Side-chain changes in a nanobody designed against holo-[acyl-carrier-protein] synthase

A phenylalanine on a surface helix marked the site examined on holo-[acyl-carrier-protein] synthase from Spirochaetia. Around it lay aliphatic and charged side chains and a short polar loop. All structures and outcomes described here were computed, and none was tested by experiment.

Target sequence: MILGLGTDIVENKRIARIFKRHGRHFLERIFTEEEIEYCLSHQDPVPYLAARFAVKEAAVKALNIRERIGLLYRDIEVAGRVYGKKKLRLNGRAGDIAENLGVKHHHLSLTHSDDLSVAVVIFES

Starting nanobody (VHH) sequence: QLQLVESGGGLVQAGGSMRLSCAASRNTDLNYVGWHRQAPGKQRELVAKIVYGTIYNADSVKGRFTISRDNTKNTVYLQMNSLKVEDTAVYYCAAGESPNRFDYWGQGTQVTVSS

Computed backbone of the complex, before any changes:
Amino acid sequence: MILGLGTDIVENKRIARIFKRHGRHFLERIFTEEEIEYCLSHQDPVPYLAARFAVKEAAVKALNIRERIGLLYRDIEVAGRVYGKKKLRLNGRAGDIAENLGVKHHHLSLTHSDDLSVAVVIFES
Amino acid sequence: QLQLVESGGGLVQAGGSMRLSCAASRNTDLNYVGWHRQAPGKQRELVAKIVYGTIYNADSVKGRFTISRDNTKNTVYLQMNSLKVEDTAVYYCAAGESPNRFDYWGQGTQVTVSS
């Protein structure tokens, strides 16, 4: 049974502006070390960062999280290698909410163009 | 017009250390600086970069190489420790104004690691 579905679209240039303004502080606040290293391994890391930001926003929507106090975006992690299957890891408050909802399976799709990044997240029992 | 000039390359024994320097011809408050290398018969590969103040090191050199910059001297450095024969390559300094490209490249400096 589908317990939740979320989607998000992110402008790549918005992420570029935030990253330029705040540097490492922005990255560490939002992304795990693994996500940062993966994105920075690309010549242009911005679309990859934006796609992962969109995944985190989509996951929040799919869990129907209204109150964001104590929610860490780095607890919603996109894991996996370039060629490997991308998968979602939920930790902390996001993981607790998913467990309490009875989430047993999750599905993730993400993509980007030069301008936009899009993510879809589905949680199932 | 920005010019980048590498120096510090040469011959070194395996296990040794070497520091490369990249002098910029003018103030380079560029947000993207990095080092690349190209071994004979291989494609050019990223070694290390600084992107909006964040350092990235390629897996092949992680823990052995350190990129840094000195804005007062308009110079980018690559400290190379625990050198291996497979580190033998021409090393290029690069810089750019946007995240999707390095617009300026040096001529390269040869590093040769002998056993």
């Amino acid at each position: 049974m589908i317990l939740g579905l979320g989607t998000d679209i992110v402008e790549n240039k918005r992420i570029a502006r935030i990253f330029k303004r705040h540097g490492r502080h922005f990255l560490e606040r939002i992304f795990t070390e693994e996500e940062i290293e993966y994105c920075l391994s690309h010549q242009d890391p911005v679309p990859y960062l934006a796609a992962r930001f969109a995944v985190k926003e989509a996951a929040v929507k799919a869990l129907n999280i209204r109150e964001r106090i104590g929610l860490l975006y780095r607890d919603i992690e996109v894991a996996g290698r370039v060629y490997g299957k991308k998968k979602l890891r939920l930790n902390g408050r996001a993981g607790d909410i998913a467990e309490n909802l009875g989430v047993k399976h999750h599905h993730l799709s993400l993509t980007h163009s030069d301008d936009l990044s899009v993510a879809v997240v589905i949680f199932e029992s | 017009q920005l010019q980048l000039v590498e120096s510090g390359g040469g011959l070194v024994q395996a296990g040794g250390s070497m520091r490369l320097s990249c002098a910029a011809s003018r103030n380079t408050d560029l947000n993207y600086v990095g080092w690349h290398r190209q071994a004979p018969g291989k494609q050019r590969e990223l070694v290390a970069k600084i992107v909006y103040g964040t350092i990235y090191n390629a897996d092949s050199v992680k823990g052995r190489f350190t990129i840094s910059r000195d804005n007062t001297k308009n110079t980018v450095y690559l400290q190379m420790n625990s050198l291996k024969v497979e580190d033998t390559a021409v090393y290029y300094c690069a810089a750019g104004e946007s995240p999707n490209r390095f617009d300026y490249w040096g001529q390269g400096t040869q590093v040769t690691v002998s056993s």

Residues were numbered sequentially along each chain, without an antibody scheme. In the starting binder's CDR2, V51 lay against target F19, Y52 against F19 and K20, T54 against L27 and L40, and Y56 against L40 and S41, while K49 hydrogen-bonded to the target backbone at L40 and H42. In CDR3, P99 met target V46, and N100 met Q43 and D44. Framework K62 formed a salt bridge with target E37, which also lay near the like-charged binder D59. Each mutant carried one binder change and was ranked against the running best, initially the starting design.

The model suggested that Y56M lowered affinity for the target. The tyrosine had rested on target L40 and S41, whereas the methionine mutant could not be placed reliably. A flexible chain may have been a poor substitute for the broad ring.

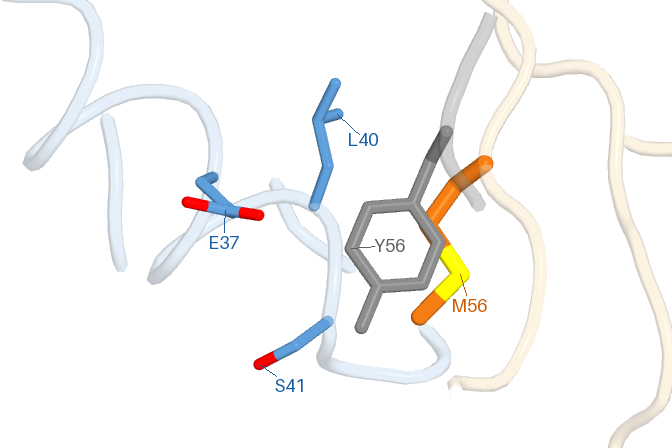
Y56M beside target E37, L40 and S41, with the old side chain in gray, the new one in orange and target residues in blue. Throughout, dashed lines are the polar contacts of just the one model drawn; the text counts only contacts that most of the models share.

Following Y56V, the complex showed impaired predicted binding. No dependable pose emerged here either. Valine was probably too short to cover target L40 and S41, and the two mutants together suggested that hydrophobicity alone could not replace the tyrosine.

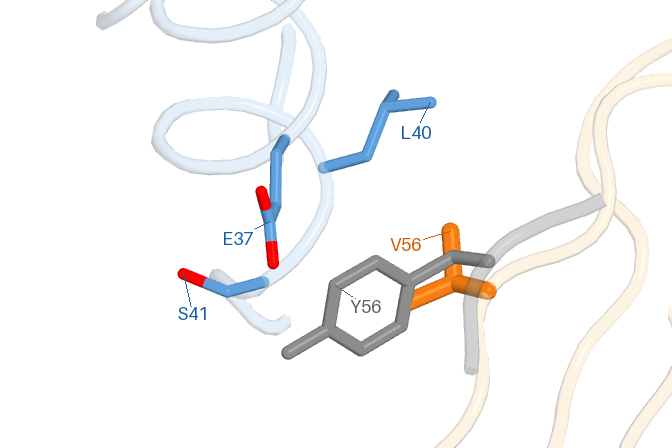
Y56V beside target E37, L40 and S41.

When the binder acquired N100E, the complex was predicted to be less stable. This CDR3 asparagine had made a backbone hydrogen bond to target Q43 and lain against D44. The mutant's position was uncertain, but a longer, negatively charged side chain next to that aspartate was a plausible liability.

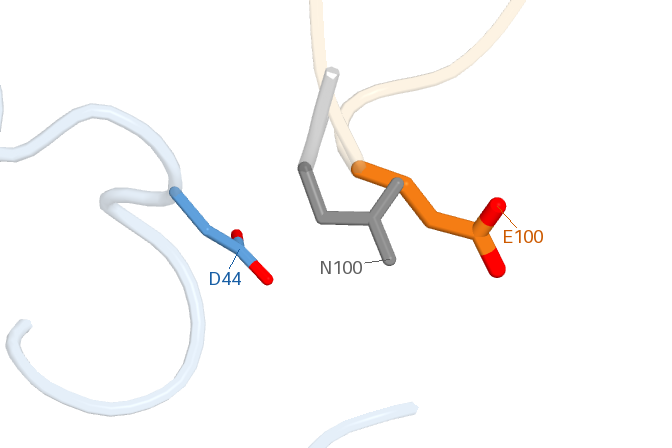
N100E laid onto the earlier pose, near target D44.

For P99E, the prediction was reduced binding. The proline had packed against target V46, and the mutant had no well-defined docking. Glutamate brought charge to a nonpolar contact and removed a constraint on the CDR3 backbone, and either effect could have contributed.

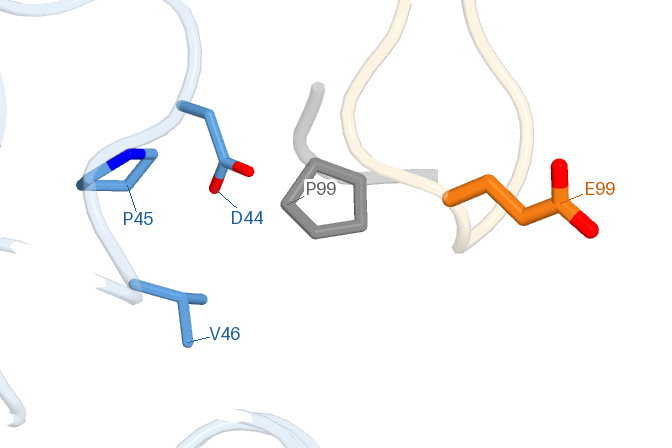
P99E laid onto the earlier pose, near target D44, P45 and V46.

With T54N installed, the nanobody was expected to be an inferior binder. Threonine had touched target L27 and L40, but the asparagine's contacts could not be assigned. Its larger, polar amide probably suited those leucines poorly.

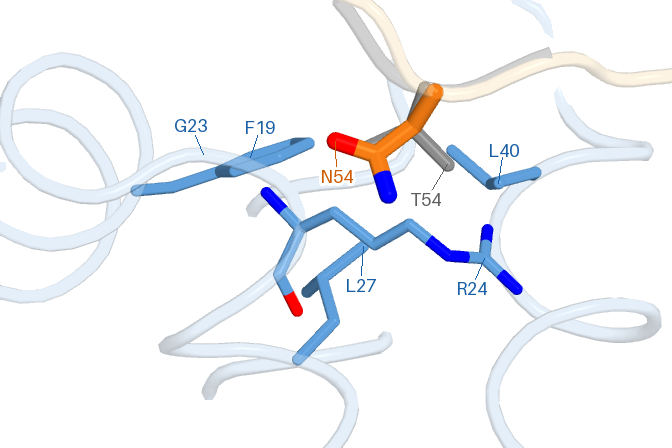
T54N laid onto the earlier pose, among target F19, G23, R24, L27 and L40.

The model suggested that T54A left affinity far higher than before. Where threonine had met target L27 and L40, alanine packed against F19 and R24. A lone methyl group may have let CDR2 settle against the phenylalanine without burying a hydroxyl. This mutant became the running best.

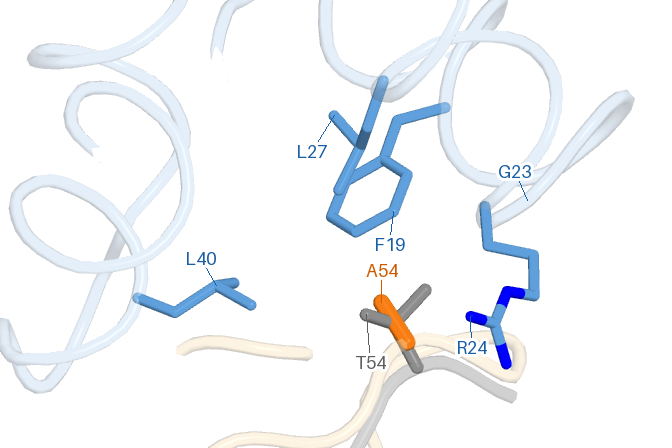
T54A among target F19, G23, R24, L27 and L40.

Following A54S, predicted binding was severely impaired. Alanine's packing against target F19 and R24 gave way to an uncertain pose. Serine added only a hydroxyl, so, taken with threonine and asparagine, it implied that polar groups were costly in this largely nonpolar spot.

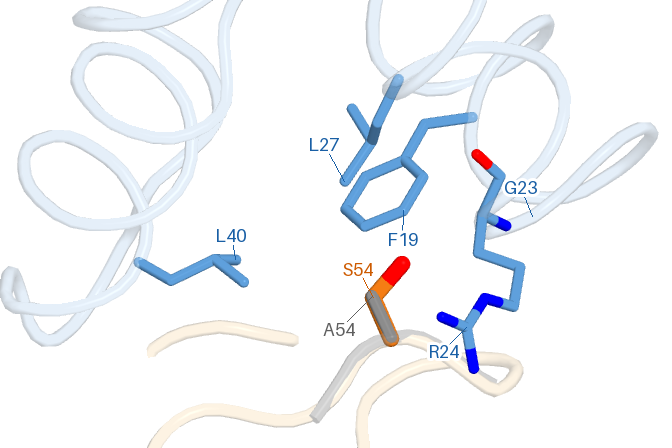
A54S laid onto the earlier pose, among target F19, G23, R24, L27 and L40.

Once the binder acquired A54Y, the modelled complex was less stable. The pose shifted, and in place of alanine's contacts with target F19 and R24, tyrosine lay against E33, I36 and L40 and hydrogen-bonded to E33. Binder K49 traded its bonds to the target backbone at L40 and H42 for one at Q43. Binder V51 lost target F19, binder Y32 gained it, and binder L46 reached target Q43. The ring apparently needed a different docking to fit, and the new contacts did not seem to repay those lost.

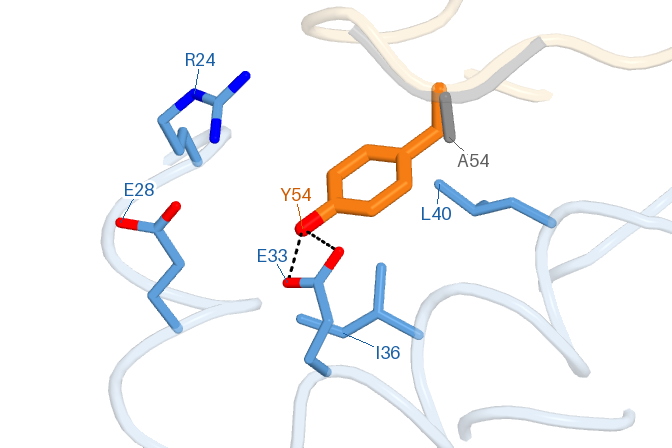
A54Y with the old binder laid onto the new pose, near target R24, E28, E33, I36 and L40.

For K49W, the prediction was sharply reduced binding. The lysine had hydrogen-bonded to the backbone of target L40 and H42, and the mutant yielded no trustworthy arrangement. A rigid indole presumably could not reach backbone carbonyls as the slender, amine-tipped chain had.

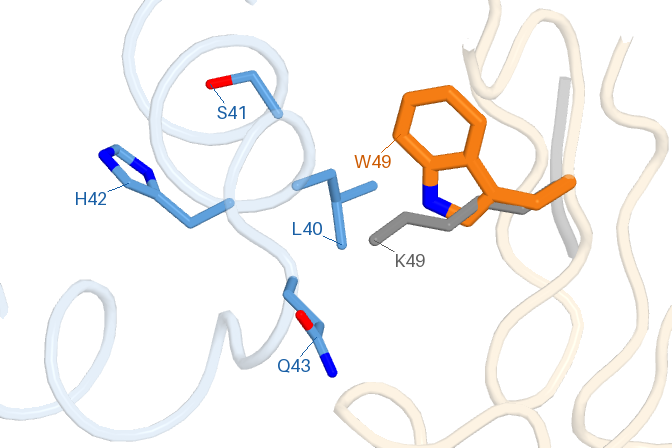
K49W laid onto the earlier pose, near target L40, S41, H42 and Q43.

With Y52I installed, the nanobody was predicted to be a much poorer binder. Tyrosine had spanned target F19 and K20, while the isoleucine mutant's placement remained unresolved. A flat ring probably matched the phenylalanine and the lysine's hydrocarbon stem better than a branched chain did.

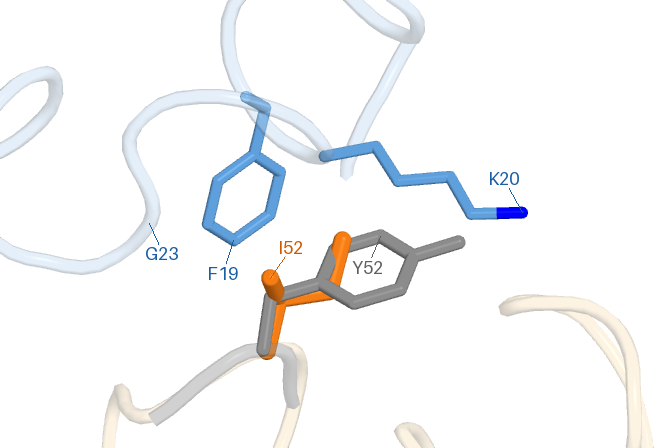
Y52I beside target F19, K20 and G23.

The model suggested that Y52A left affinity far lower. Alanine still touched target F19 and gained a hydrogen bond between its backbone and that of target R24, but the K20 contact was gone. As with isoleucine, the loss of aromatic surface was the likely cost.

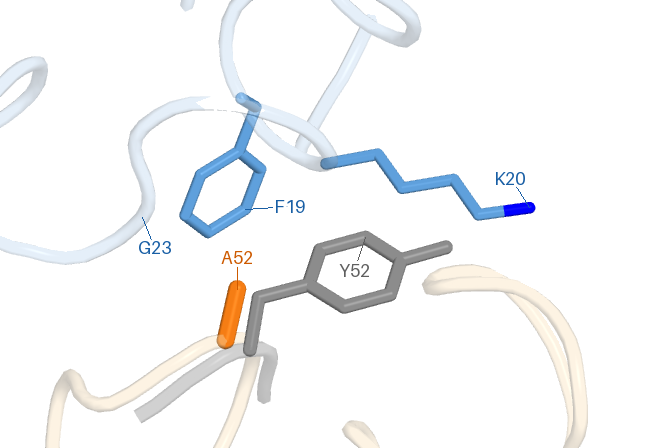
Y52A beside target F19, K20 and G23.

Following S98N, predicted binding was essentially unchanged. Neither residue at this CDR3 position made lasting contact with the target, consistent with a neutral exchange. The T54A mutant remained the running best.

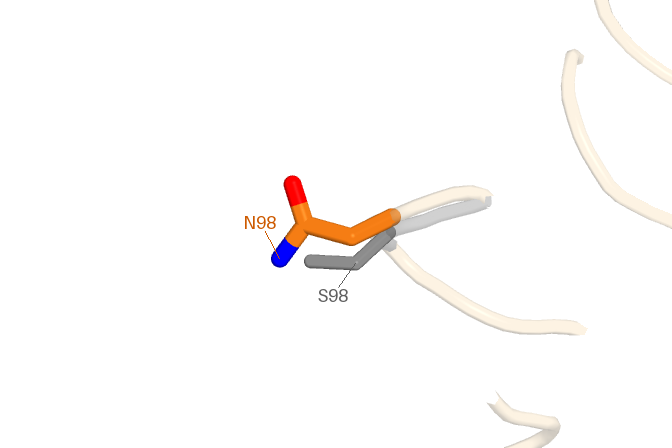
S98N, with no target residue close enough to be drawn.

When the binder acquired N100G, the complex was computed to be more stable. Glycine gave up the packing against target D44 but kept backbone hydrogen bonding to Q43, now including a bond between the two main chains. Its small size and flexibility may have let CDR3 approach the target loop more closely, a reading that also fitted the earlier glutamate result. N100G joined T54A in the running best.

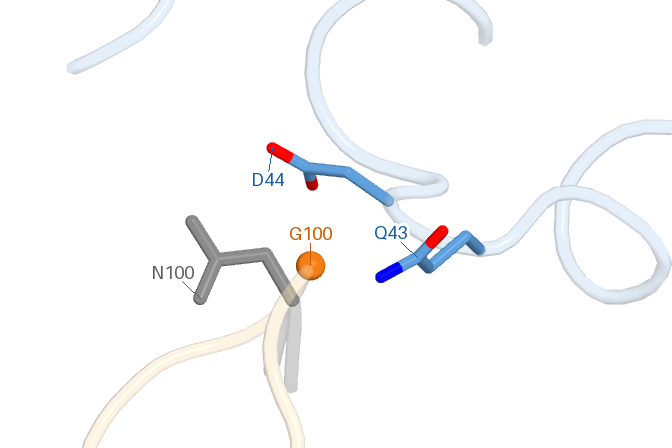
N100G beside target Q43 and D44.

For F102Y, the prediction was little effect on binding. Neither ring at this CDR3 position engaged the target consistently, so the added hydroxyl had no evident partner there. The change was not kept.

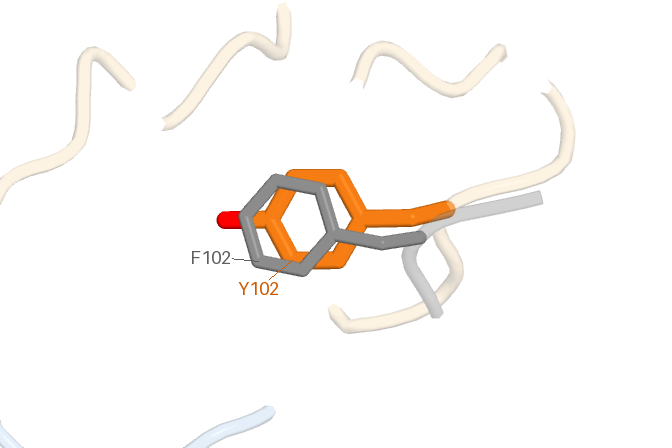
F102Y, with no target residue close enough to be drawn.

With E97N installed, the nanobody was expected to be a roughly equivalent binder. Both glutamate and asparagine lacked a persistent target contact, which may explain why removing this CDR3 charge mattered little. The running best kept its glutamate.

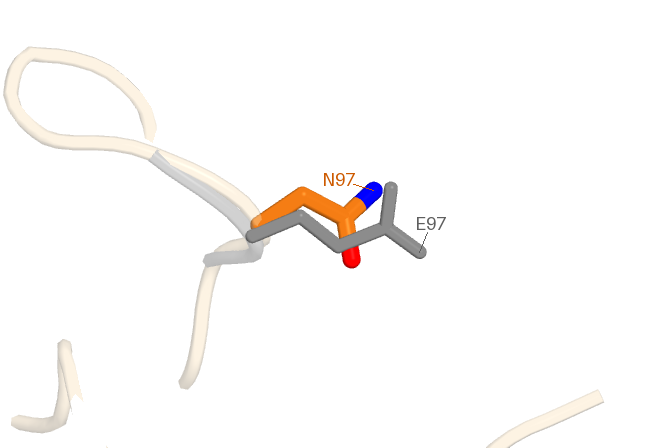
E97N, with no target residue close enough to be drawn.

The model suggested that R101N left affinity about where it was. Arginine and asparagine each only grazed target Q43, so neither length nor positive charge appeared important at this CDR3 position. The arginine was retained.

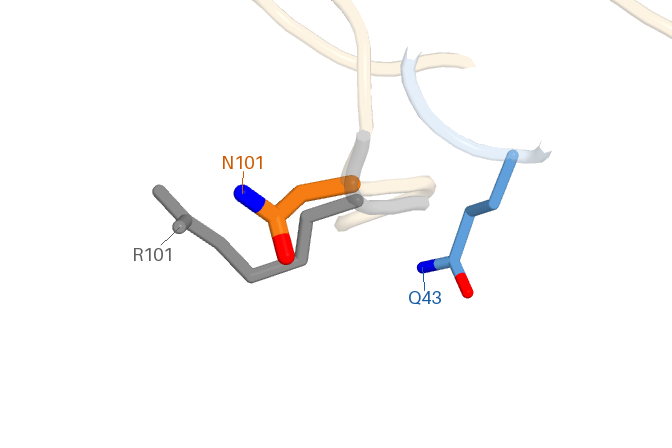
R101N beside target Q43.

Following K49S, the complex showed greatly impaired predicted binding. The mutant could not be positioned with any certainty. Although serine could donate a hydrogen bond, it was probably too short to reach the backbone of target L40 and H42 as lysine had.

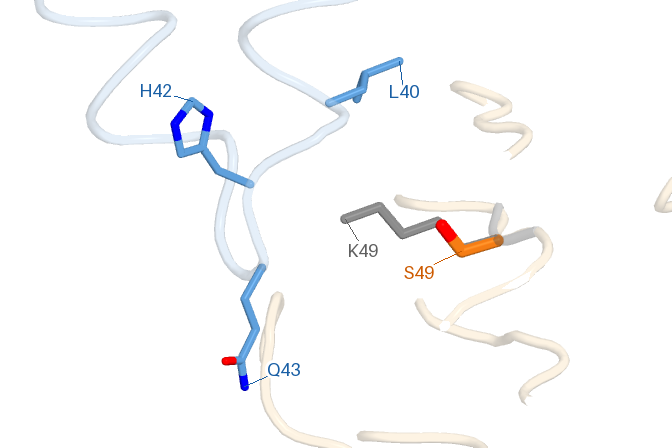
K49S laid onto the earlier pose, near target L40, H42 and Q43.

Once the binder acquired K49I, the modelled complex was far less stable. Isoleucine merely brushed target L40, and the hydrogen bonds to the L40 and H42 backbone disappeared. Aromatic, small polar and aliphatic replacements had thus all fared badly, pointing to a need for both lysine's reach and its charged amine.

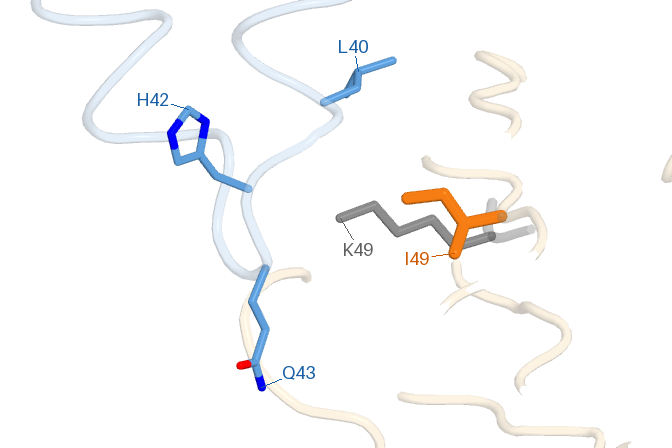
K49I beside target L40, H42 and Q43.

For Y32L, the prediction was enhanced binding. In the running best, this CDR1 tyrosine had hydrogen-bonded to the backbone of target Q43, whereas leucine made no sustained contact with the target. The contacts therefore did not explain the gain. The change was carried forward.

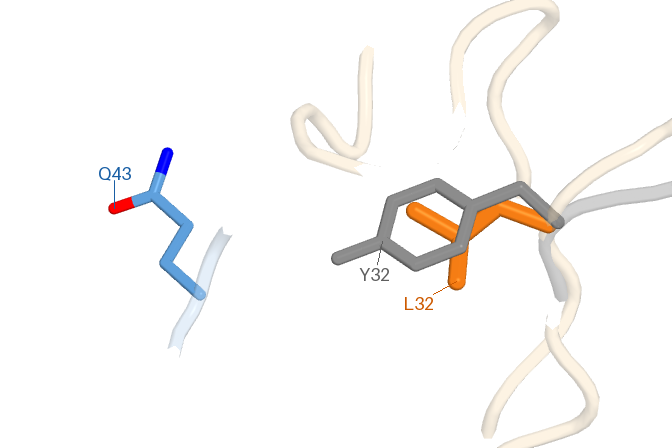
Y32L beside target Q43.

The best design overall combined Y32L, T54A and N100G. It ranked far above the start, and its interface was predicted with confidence.

Final sequence: QLQLVESGGGLVQAGGSMRLSCAASRNTDLNLVGWHRQAPGKQRELVAKIVYGAIYNADSVKGRFTISRDNTKNTVYLQMNSLKVEDTAVYYCAAGESPGRFDYWGQGTQVTVSS

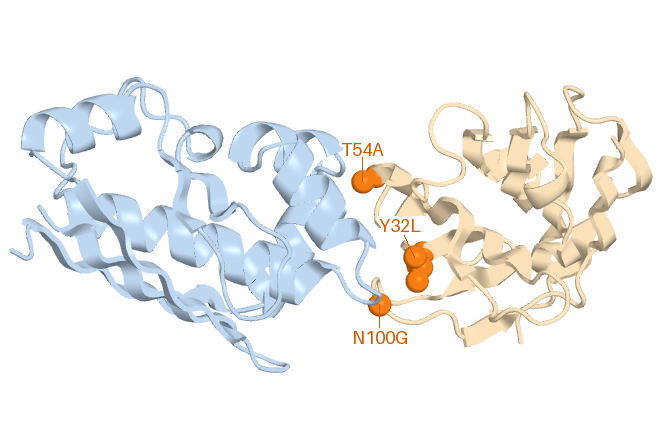
The final complex, with the target in pale blue, the binder in pale orange and the changes Y32L, T54A and N100G as orange spheres.

The predictions favored an interface carried mainly by the binder's CDR2. They called for lysine at position 49 to reach the target backbone at L40 and H42, tyrosine at 52 to cover target F19 and K20, and tyrosine at 56 to cover target L40 and S41. Between the rings, position 54 did best with a small, nonpolar alanine against target F19. In CDR3, the preferred residues were proline at 99 against target V46 and glycine at 100, bonding through its backbone to target Q43. Leucine was favored over tyrosine at binder position 32 for reasons that remained unclear. Binder V51 on target F19 and P45, and the salt bridge from binder K62 to target E37, completed the final interface but were never varied.

On the binder, the predictions argued against replacing K49, exchanging either CDR2 tyrosine at 52 or 56 for a nonaromatic residue, putting polar or bulky groups at 54, and introducing glutamate at 99 or 100 near target D44. Binder positions 97, 98, 101 and 102 each tolerated the one change tried, without a predicted gain.